Engineer: What is the target, and where is the site?

Analyst: It is an arsenate reductase from Planctomycetota, possibly just one domain of the protein. The site spans helix, strand and loop, mixing charged side chains with hydrophobic ones. Every structure and binding effect discussed here is computed, not measured.

Engineer: The target sequence is: MAANVDWYYHRKGCNTCTRMQALLEERGIVPKETESANKVRYDVDQALELVRGMNRLVAAKGKSVVDLNLKSGDVDQETLTKHLIGPSGKLRAPAIRKGKTLLIGFHETAFDEFLS

The starting binder, a nanobody, is: QVQLVETGGGLVQAGGSLRLSCAASGRDADDLPMAWFRQAPGTEREFVALIFYYGSTKYADSVKGRFVISRDNDKNMAYLQMNSLKSEDTAIYYCGAISPFRVPYYRDEDYYDYWGQGTQVTVSS

Co-folded model of the target and the binder:
């Protein structure tokens, strides 16, 4: 069966969001819920609440990818904020939740493997 | 899976104080932002206050400076300290819990997954 995506957060006019959308369509993945970053923004407090319920954070910025274990790791809030929050002070897009894993940003190789 | 039970309502004189408690039970009860709403006769349920797990808060303008929301994560409790009560504070007060993914909609009762039964607060003049 195709991988399930529970929540997809995207911004129209975002190049990395366009690439994420193409990957989801190629894999035949239809997210259970979709939310627009053009309409809804998560501030720092709200973004930190999102990751509190997650076991894993995979965050990409450019060619860099970090893969953080949130359940058993000692990841402080400053580190989380650096990966979650963009220049606007709000949660970065694109973002995907699959189960208890949160994906932030886009990295073709890393995210393609995760979504298989 | 989360059950919420409010206590602490009652009759109080205007200018007085009252403290509401919300006990949360069930799996993952301590993982959710918790809020208080209130409903007076003939009105819709309105947002009063929200507290995040880490202690940040949001308030309705009508209660800022008079009401204080707090929580005790070890006991799975949320509290609403209501001071300088006015007759317009008379309402049924409900404790609710909202998914972190829906938390930007925290003022909208339709986005809350869990509710208590409510507790009556009556402010007499």
């Amino acid at each position: 069966m195709a991988a399930n995506v529970d929540w997809y957060y995207h911004r129209k006019g975002c190049n990395t969001c366009t690439r994420m959308q193409a990957l989801l369509e190629e894999r035949g993945i239809v997210p259970k819920e979709t939310e627009s970053a053009n309409k809804v923004r998560y501030d720092v407090d709200q973004a930190l609440e999102l990751v509190r319920g997650m076991n894993r954070l995979v965050a990409a910025k450019g060619k860099s990818v970090v893969d953080l274990n949130l359940k058993s790791g000692d990841v402080d809030q400053e580190t989380l904020t650096k990966h979650l929050i963009g220049p606007s002070g709000k949660l970065r897009a694109p973002a995907i939740r699959k189960g208890k894993t949160l994906l932030i940003g886009f990295h073709e190789t890393a995210f393609d493997e995760f979504l298989s | 899976q989360v059950q919420l039970v409010e206590t602490g309502g009652g009759l109080v004189q205007a200018g007085g104080s009252l403290r509401l408690s919300c006990a949360a039970s069930g799996r993952d009860a301590d993982d959710l932002p918790m809020a208080w709403f209130r409903q007076a006769p003939g009105t819709e349920r309105e947002f009063v206050a929200l507290i995040f797990y880490y202690g940040s808060t949001k308030y309705a303008d009508s209660v800022k400076g008079r009401f204080v929301i707090s929580r005790d994560n070890d006991k799975n409790m949320a509290y609403l300290q209501m001071n300088s009560l006015k007759s317009e504070d008379t309402a049924i007060y409900y404790c609710g819990a909202i998914s972190p993914f829906r938390v930007p909609y925290y003022r909208d009762e339709d986005y809350y997954d869990y509710w208590g039964q409510g507790t009556q607060v009556t402010v007499s003049s």

Analyst: Numbering runs sequentially along each chain, not by an antibody scheme. Each candidate is compared with its parent, the best design up to that point. The starting binder has no reliably predicted position on the target.

Engineer: How does tryptophan in place of the binder's Tyr105, in CDR3, rank against the parent?

Analyst: Below it, in predicted binding. The substitution enlarges the ring and removes a hydroxyl, but neither design docks convincingly, so no contact explains the drop.

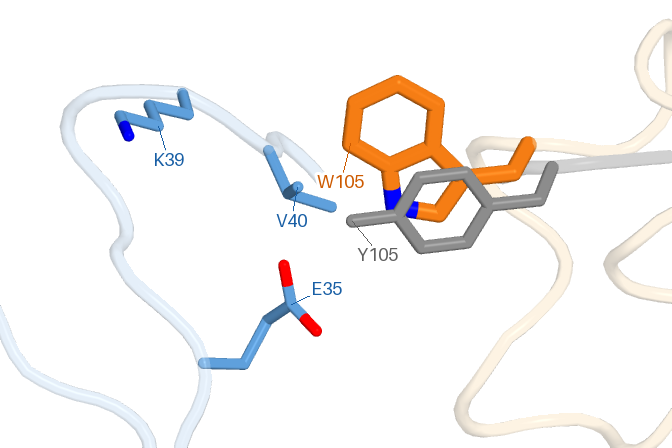
Tryptophan in place of Tyr105 near target Glu35, Lys39 and Val40, with the old side chain gray, the new one orange and target residues blue. The close-ups each come from a single predicted structure, whose polar contacts are dashed; only those that persist from model to model count as bonds in the text.

Engineer: Would glutamate in place of Tyr53, in CDR2, make the binder better?

Analyst: Probably not; it looks worse. An aromatic ring gives way to a negative charge, with no dependable pose before or after to show why that matters.

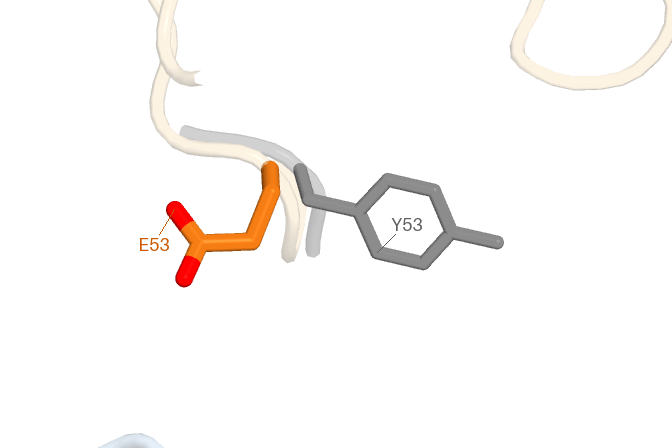
Glutamate in place of Tyr53, with the old binder laid onto the new pose and no target residue close enough to draw.

Engineer: With alanine in place of Pro104, in CDR3, how well does it bind?

Analyst: Probably less well than before. Proline restricts the backbone, so alanine may loosen the loop, though that is a guess while the binder's placement remains uncertain.

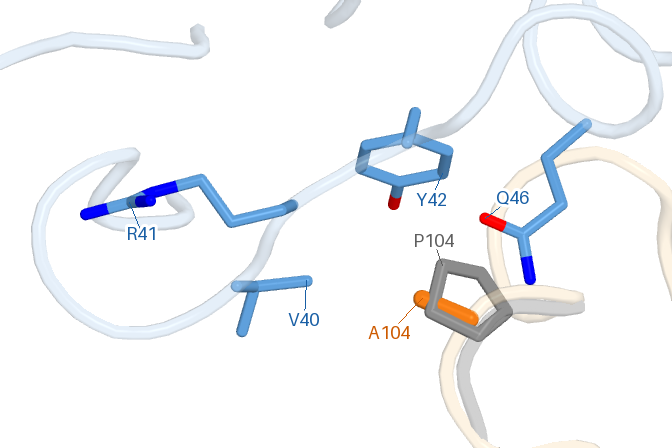
Alanine in place of Pro104, with target Val40, Arg41, Tyr42 and Gln46.

Engineer: Take aspartate in place of Tyr53 together with leucine in place of Tyr105. Beneficial, detrimental or neutral?

Analyst: Detrimental, by prediction. Two aromatic rings go at once and the pose stays unresolved, so neither substitution can be singled out.

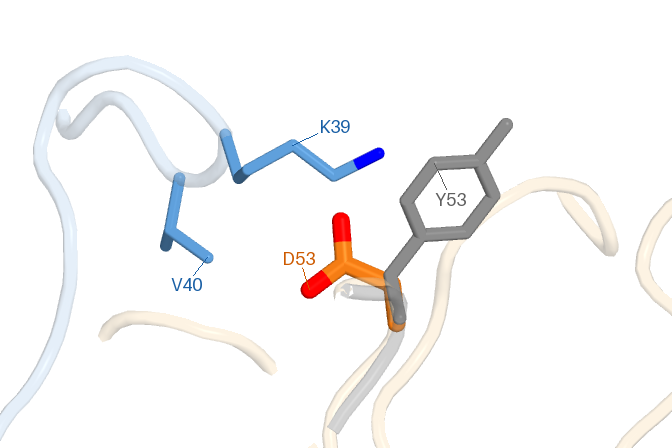
Aspartate in place of Tyr53, with the old binder laid onto the new pose and target Lys39 and Val40 shown.

Engineer: Does a candidate with serine in place of Tyr54, in CDR2, and glutamate in place of Val103, in CDR3, bind less well than the parent?

Analyst: Yes, it is expected to bind less well. Both substitutions trade hydrophobic surface for polarity, but without a trustworthy pose the cause is open. The starting design remains the parent.

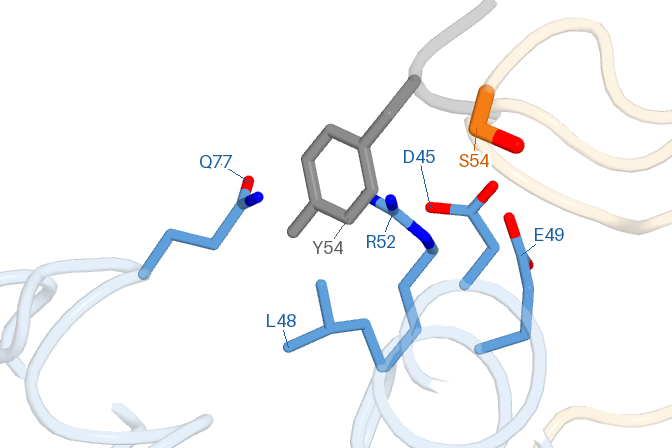
Serine in place of Tyr54, with target Asp45, Leu48, Glu49, Arg52 and Gln77.

Engineer: A colleague thinks arginine in place of Lys58, in CDR2, weakens binding. Is that true?

Analyst: No, it is predicted to bind more strongly. A credible pose now appears, with Arg58 forming salt bridges to the target's Asp43 and Asp45. Lysine carries the same charge, but arginine's broad guanidinium group offers more hydrogen-bond donors, which plausibly lets it engage both carboxylates. This candidate becomes the parent.

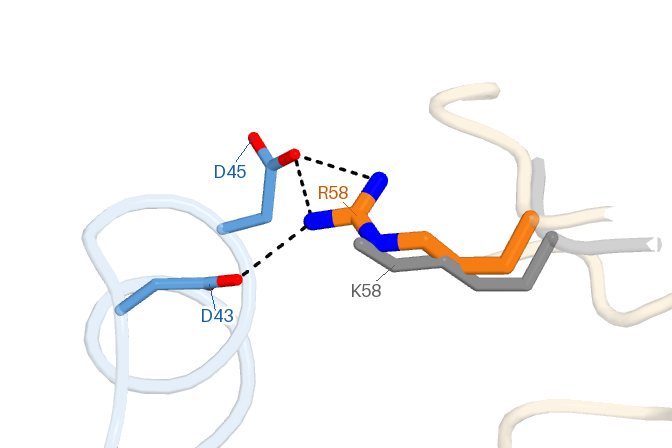
Arginine in place of Lys58, with target Asp43 and Asp45.

Engineer: Where does isoleucine in place of Pro104 rank against that parent?

Analyst: Far below it in the predictions. Pro104 rests against the target's Val40 and Tyr42, whereas with isoleucine the binder loses its defined pose. The bulkier, branched side chain may not fit there, or may distort the loop.

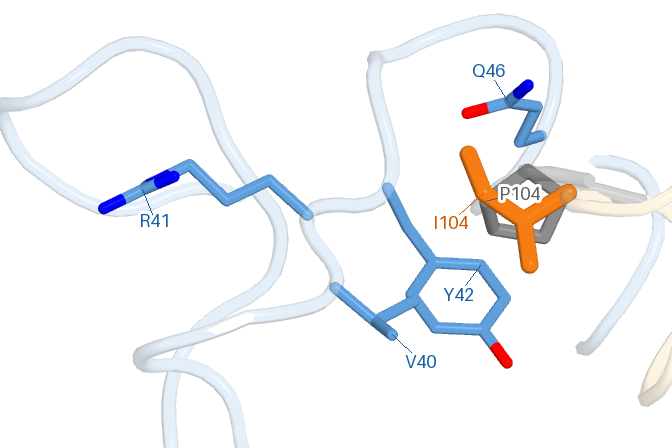
Isoleucine in place of Pro104, with target Val40, Arg41, Tyr42 and Gln46.

Engineer: Would glycine in place of Asp31, in CDR1, improve the binder?

Analyst: Probably, yes. Asp31 has a salt bridge to the target's Arg52, while glycine only grazes that residue and target Glu49. The binder's Tyr53 also loses a hydrogen bond to Arg52, although its Asp30 gains one through the backbone. Those contacts do not obviously add up to a gain. Glycine may let the loop settle differently, or remove a negative charge close to Glu49. The substitution is carried forward.

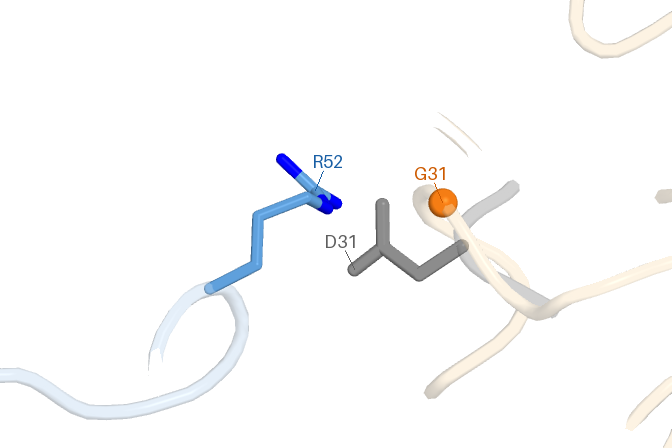
Glycine in place of Asp31, with target Arg52.

Engineer: After arginine in place of Tyr53 and asparagine in place of Pro100, in CDR3, how well does it bind?

Analyst: Probably far less well. In the parent, Tyr53 lies against the target's Arg52 and makes a backbone hydrogen bond to its Glu49, while Pro100 covers target Glu49 and Leu50. The candidate has no convincing pose. Repulsion from Arg52 and loss of proline's packing are both plausible, but the pair cannot separate them.

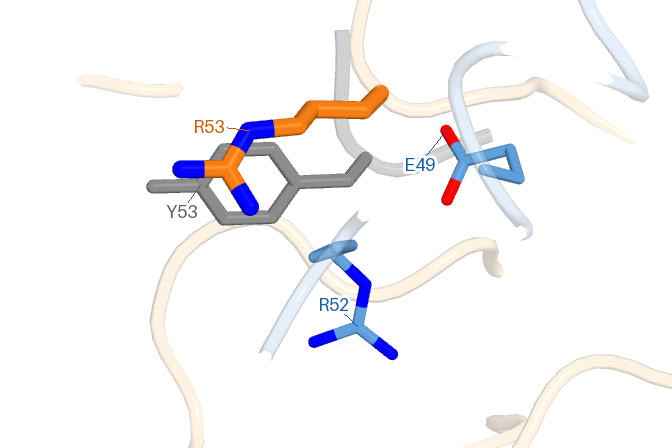
Arginine in place of Tyr53, with target Glu49 and Arg52.

Engineer: How would you label alanine in place of Pro104 on the current parent?

Analyst: Neutral, in the modelling. Proline touches the target's Val40, Tyr42 and Gln46; alanine keeps only Tyr42. The binder also loses Asp30's bond to target Arg52, Pro100's contact with Leu50 and Phe101's with Trp7, so the contacts do not explain the tie. The same substitution looks harmful in the starting design, which suggests its cost depends on the surrounding sequence. Proline stays.

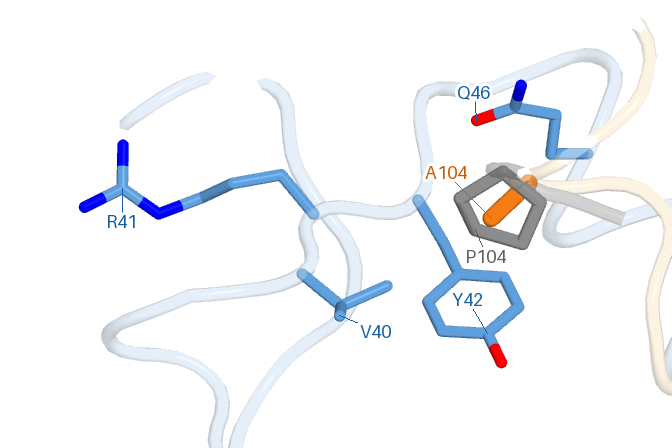
Alanine in place of Pro104, with target Val40, Arg41, Tyr42 and Gln46.

Engineer: Does asparagine in place of Tyr105 bind less well than the parent?

Analyst: Yes, that is the prediction. Tyrosine hydrogen-bonds to the target's Glu35 and presses against both Glu35 and Val40. Asparagine just brushes Val40, and the bond between binder Asp30 and target Arg52 also goes. Since tryptophan fares worse in the starting design too, the position seems to favor tyrosine's particular combination of ring and hydroxyl.

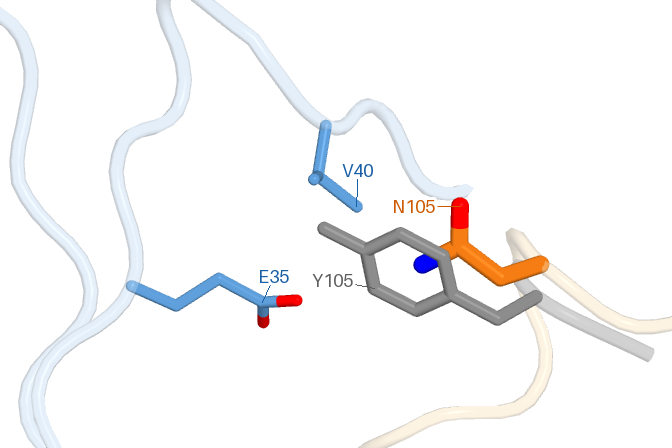
Asparagine in place of Tyr105, with target Glu35 and Val40.

Engineer: My colleague expects poorer binding from alanine in place of Ser56, in CDR2, with leucine in place of Phe101, in CDR3. Do you agree?

Analyst: No, the modelled binding is stronger. Ser56's hydrogen bond to the target's Asp45 becomes a simple packing contact. Leucine keeps phenylalanine's contacts with target Trp7 and Leu50 and its backbone hydrogen bond to Tyr42, but no longer reaches Met54 or Arg97. The binder's Asp30 loses its bond to target Arg52. These losses do not account for the improvement, and neither substitution can take the credit alone. Both enter the parent.

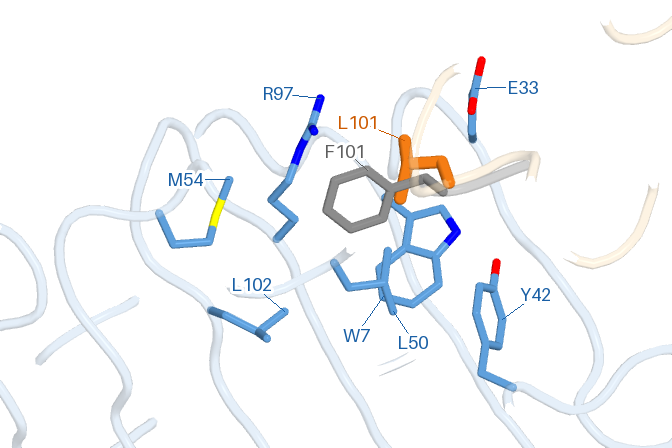
Leucine in place of Phe101, with target residues including Trp7, Tyr42, Leu50, Met54 and Arg97.

Engineer: How does valine in place of that Leu101 rank?

Analyst: Above the parent, as computed. Valine retains the contacts with the target's Trp7 and Leu50 and the backbone bond to Tyr42, and adds packing against Arg97. Meanwhile the binder's Tyr105 gains contact with target Glu35 and Lys39, including a hydrogen bond to the lysine. A compact hydrophobic side chain may let the whole loop seat more closely. Valine is kept.

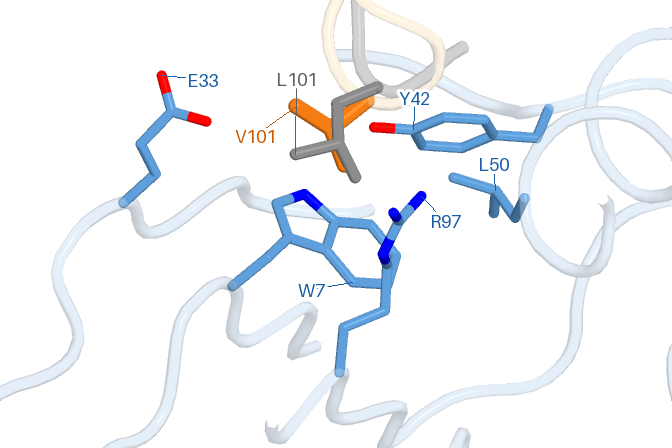
Valine in place of Leu101, with target Trp7, Glu33, Tyr42, Leu50 and Arg97.

Engineer: Would glutamine in place of Pro100 make it better?

Analyst: Probably not; it looks much worse. Glutamine still touches the target's Glu49 and Leu50, as proline does, but the binder's Tyr105 loses its hydrogen bond and packing with target Lys39. A loss further along the loop suggests that proline holds CDR3 in shape. That would also fit the candidate carrying asparagine here.

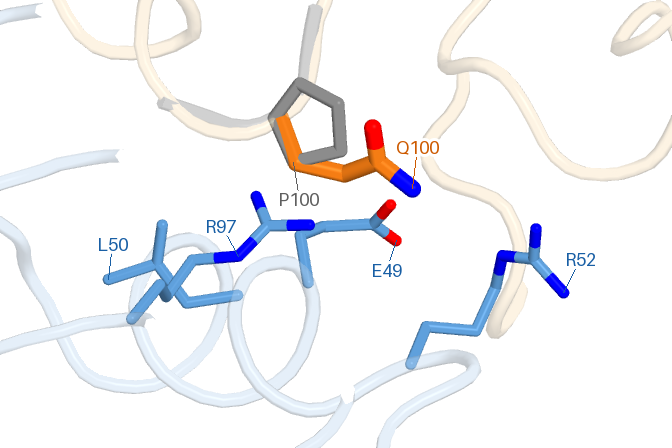
Glutamine in place of Pro100, with target Glu49, Leu50, Arg52 and Arg97.

Engineer: With tyrosine in place of the binder's Phe52, in CDR2, how well does it bind?

Analyst: Probably about as well as before. Either ring lies across the target's helix at Asp45, Gln46 and Glu49. Tyrosine adds a hydrogen bond to Gln46, perhaps only repaying the cost of taking its hydroxyl out of water. The parent keeps phenylalanine.

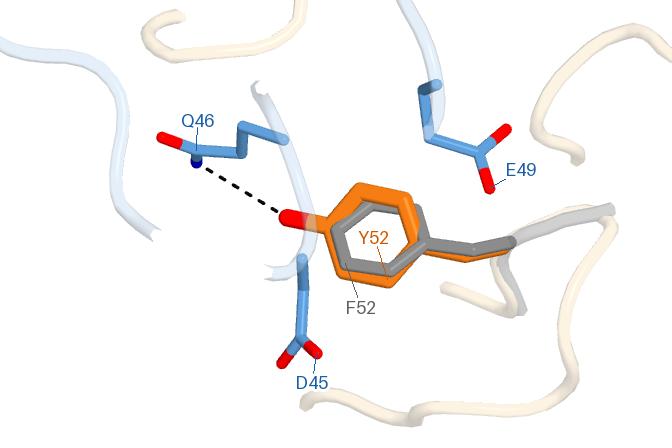
Tyrosine in place of Phe52, with target Asp45, Gln46 and Glu49.

Engineer: What label fits lysine in place of Phe52 together with lysine in place of Arg58?

Analyst: Strongly detrimental, by prediction. The parent has its ring on the target's Asp45, Gln46 and Glu49 and its arginine paired with Asp43 and Asp45; the candidate cannot be placed reliably. Positive charge alone apparently does not satisfy this acidic patch. The earlier comparison at position 58 favors arginine, but how the damage divides here is unknown.

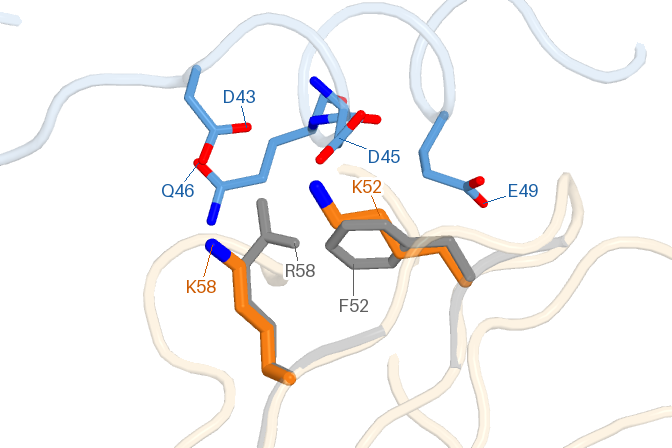
Lysines in place of Phe52 and Arg58, laid onto the earlier design's pose, with target Asp43, Asp45, Gln46 and Glu49.

Engineer: Does histidine in place of Phe52 bind less well than the parent?

Analyst: Yes, far less well in the predictions. Phenylalanine's packing on the target's Asp45, Gln46 and Glu49 gives way to an uncertain pose, even with Arg58 present. Histidine is smaller and more polar. Taken with tyrosine and lysine, this suggests the position needs a broad, largely nonpolar ring despite its acidic neighbors.

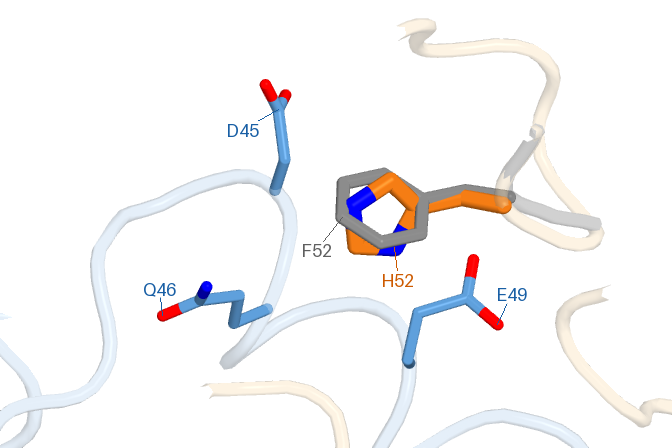
Histidine in place of Phe52, laid onto the earlier design's pose, with target Asp45, Gln46 and Glu49.

Engineer: My colleague believes tyrosine in place of Arg102, in CDR3, binds more poorly. Is that so?

Analyst: Yes, the prediction agrees. Arginine forms a salt bridge with the target's Glu33. Tyrosine hydrogen-bonds to that glutamate and leans on it, but cannot pair with its charge, which probably explains the drop. The binder's Pro104 also loses contact with target Gln46. Arginine stays.

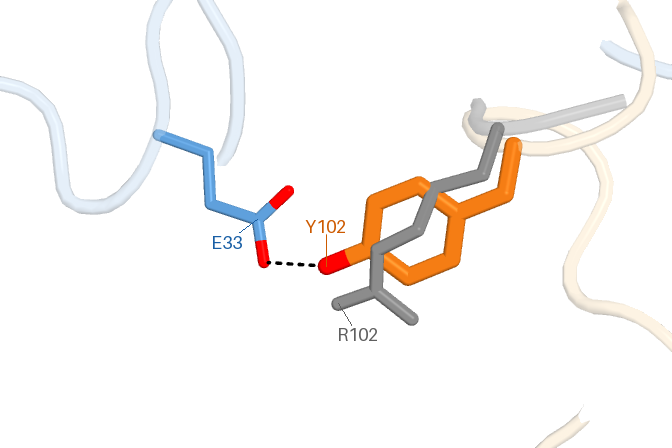
Tyrosine in place of Arg102, with target Glu33.

Engineer: Which design is best overall?

Analyst: The one with glycine in place of Asp31, alanine in place of Ser56, arginine in place of Lys58 and valine in place of Phe101. Its predicted binding is far better than the start's, with moderate confidence in the interface.

Its sequence is: QVQLVETGGGLVQAGGSLRLSCAASGRDADGLPMAWFRQAPGTEREFVALIFYYGATRYADSVKGRFVISRDNDKNMAYLQMNSLKSEDTAIYYCGAISPVRVPYYRDEDYYDYWGQGTQVTVSS

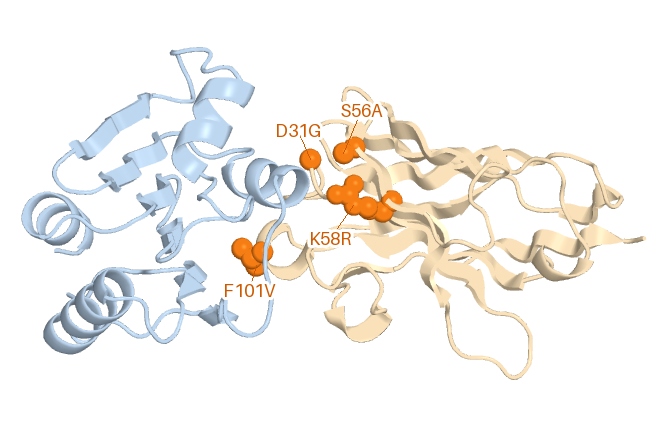
The whole final complex, with the target pale blue, the binder pale orange and side chains that differ from the start as orange spheres.

Engineer: What does this target want from a binder?

Analyst: In CDR2, the predictions favor arginine at 58 for the target's Asp43 and Asp45, and phenylalanine or tyrosine at 52 across the helix. The binder's Tyr53 and Tyr54 add packing on target Arg52, though Tyr54 is never changed alone. In CDR1, glycine at 31 is preferred to aspartate.

In CDR3, they favor proline at 100 and a compact hydrophobe at 101 against target Trp7 and Leu50. Arginine at 102 answers target Glu33, a small residue at 104, most safely proline, meets Tyr42, and tyrosine at 105 reaches Glu35, Lys39 and Val40.

They argue against histidine at binder position 52, glutamate at 53, lysine at 58, glutamine at 100, losing the charge at 102, isoleucine at 104 and replacing the tyrosine at 105. An extra hydrogen bond or salt bridge does not guarantee better predicted binding; the fit of the loops appears to matter at least as much.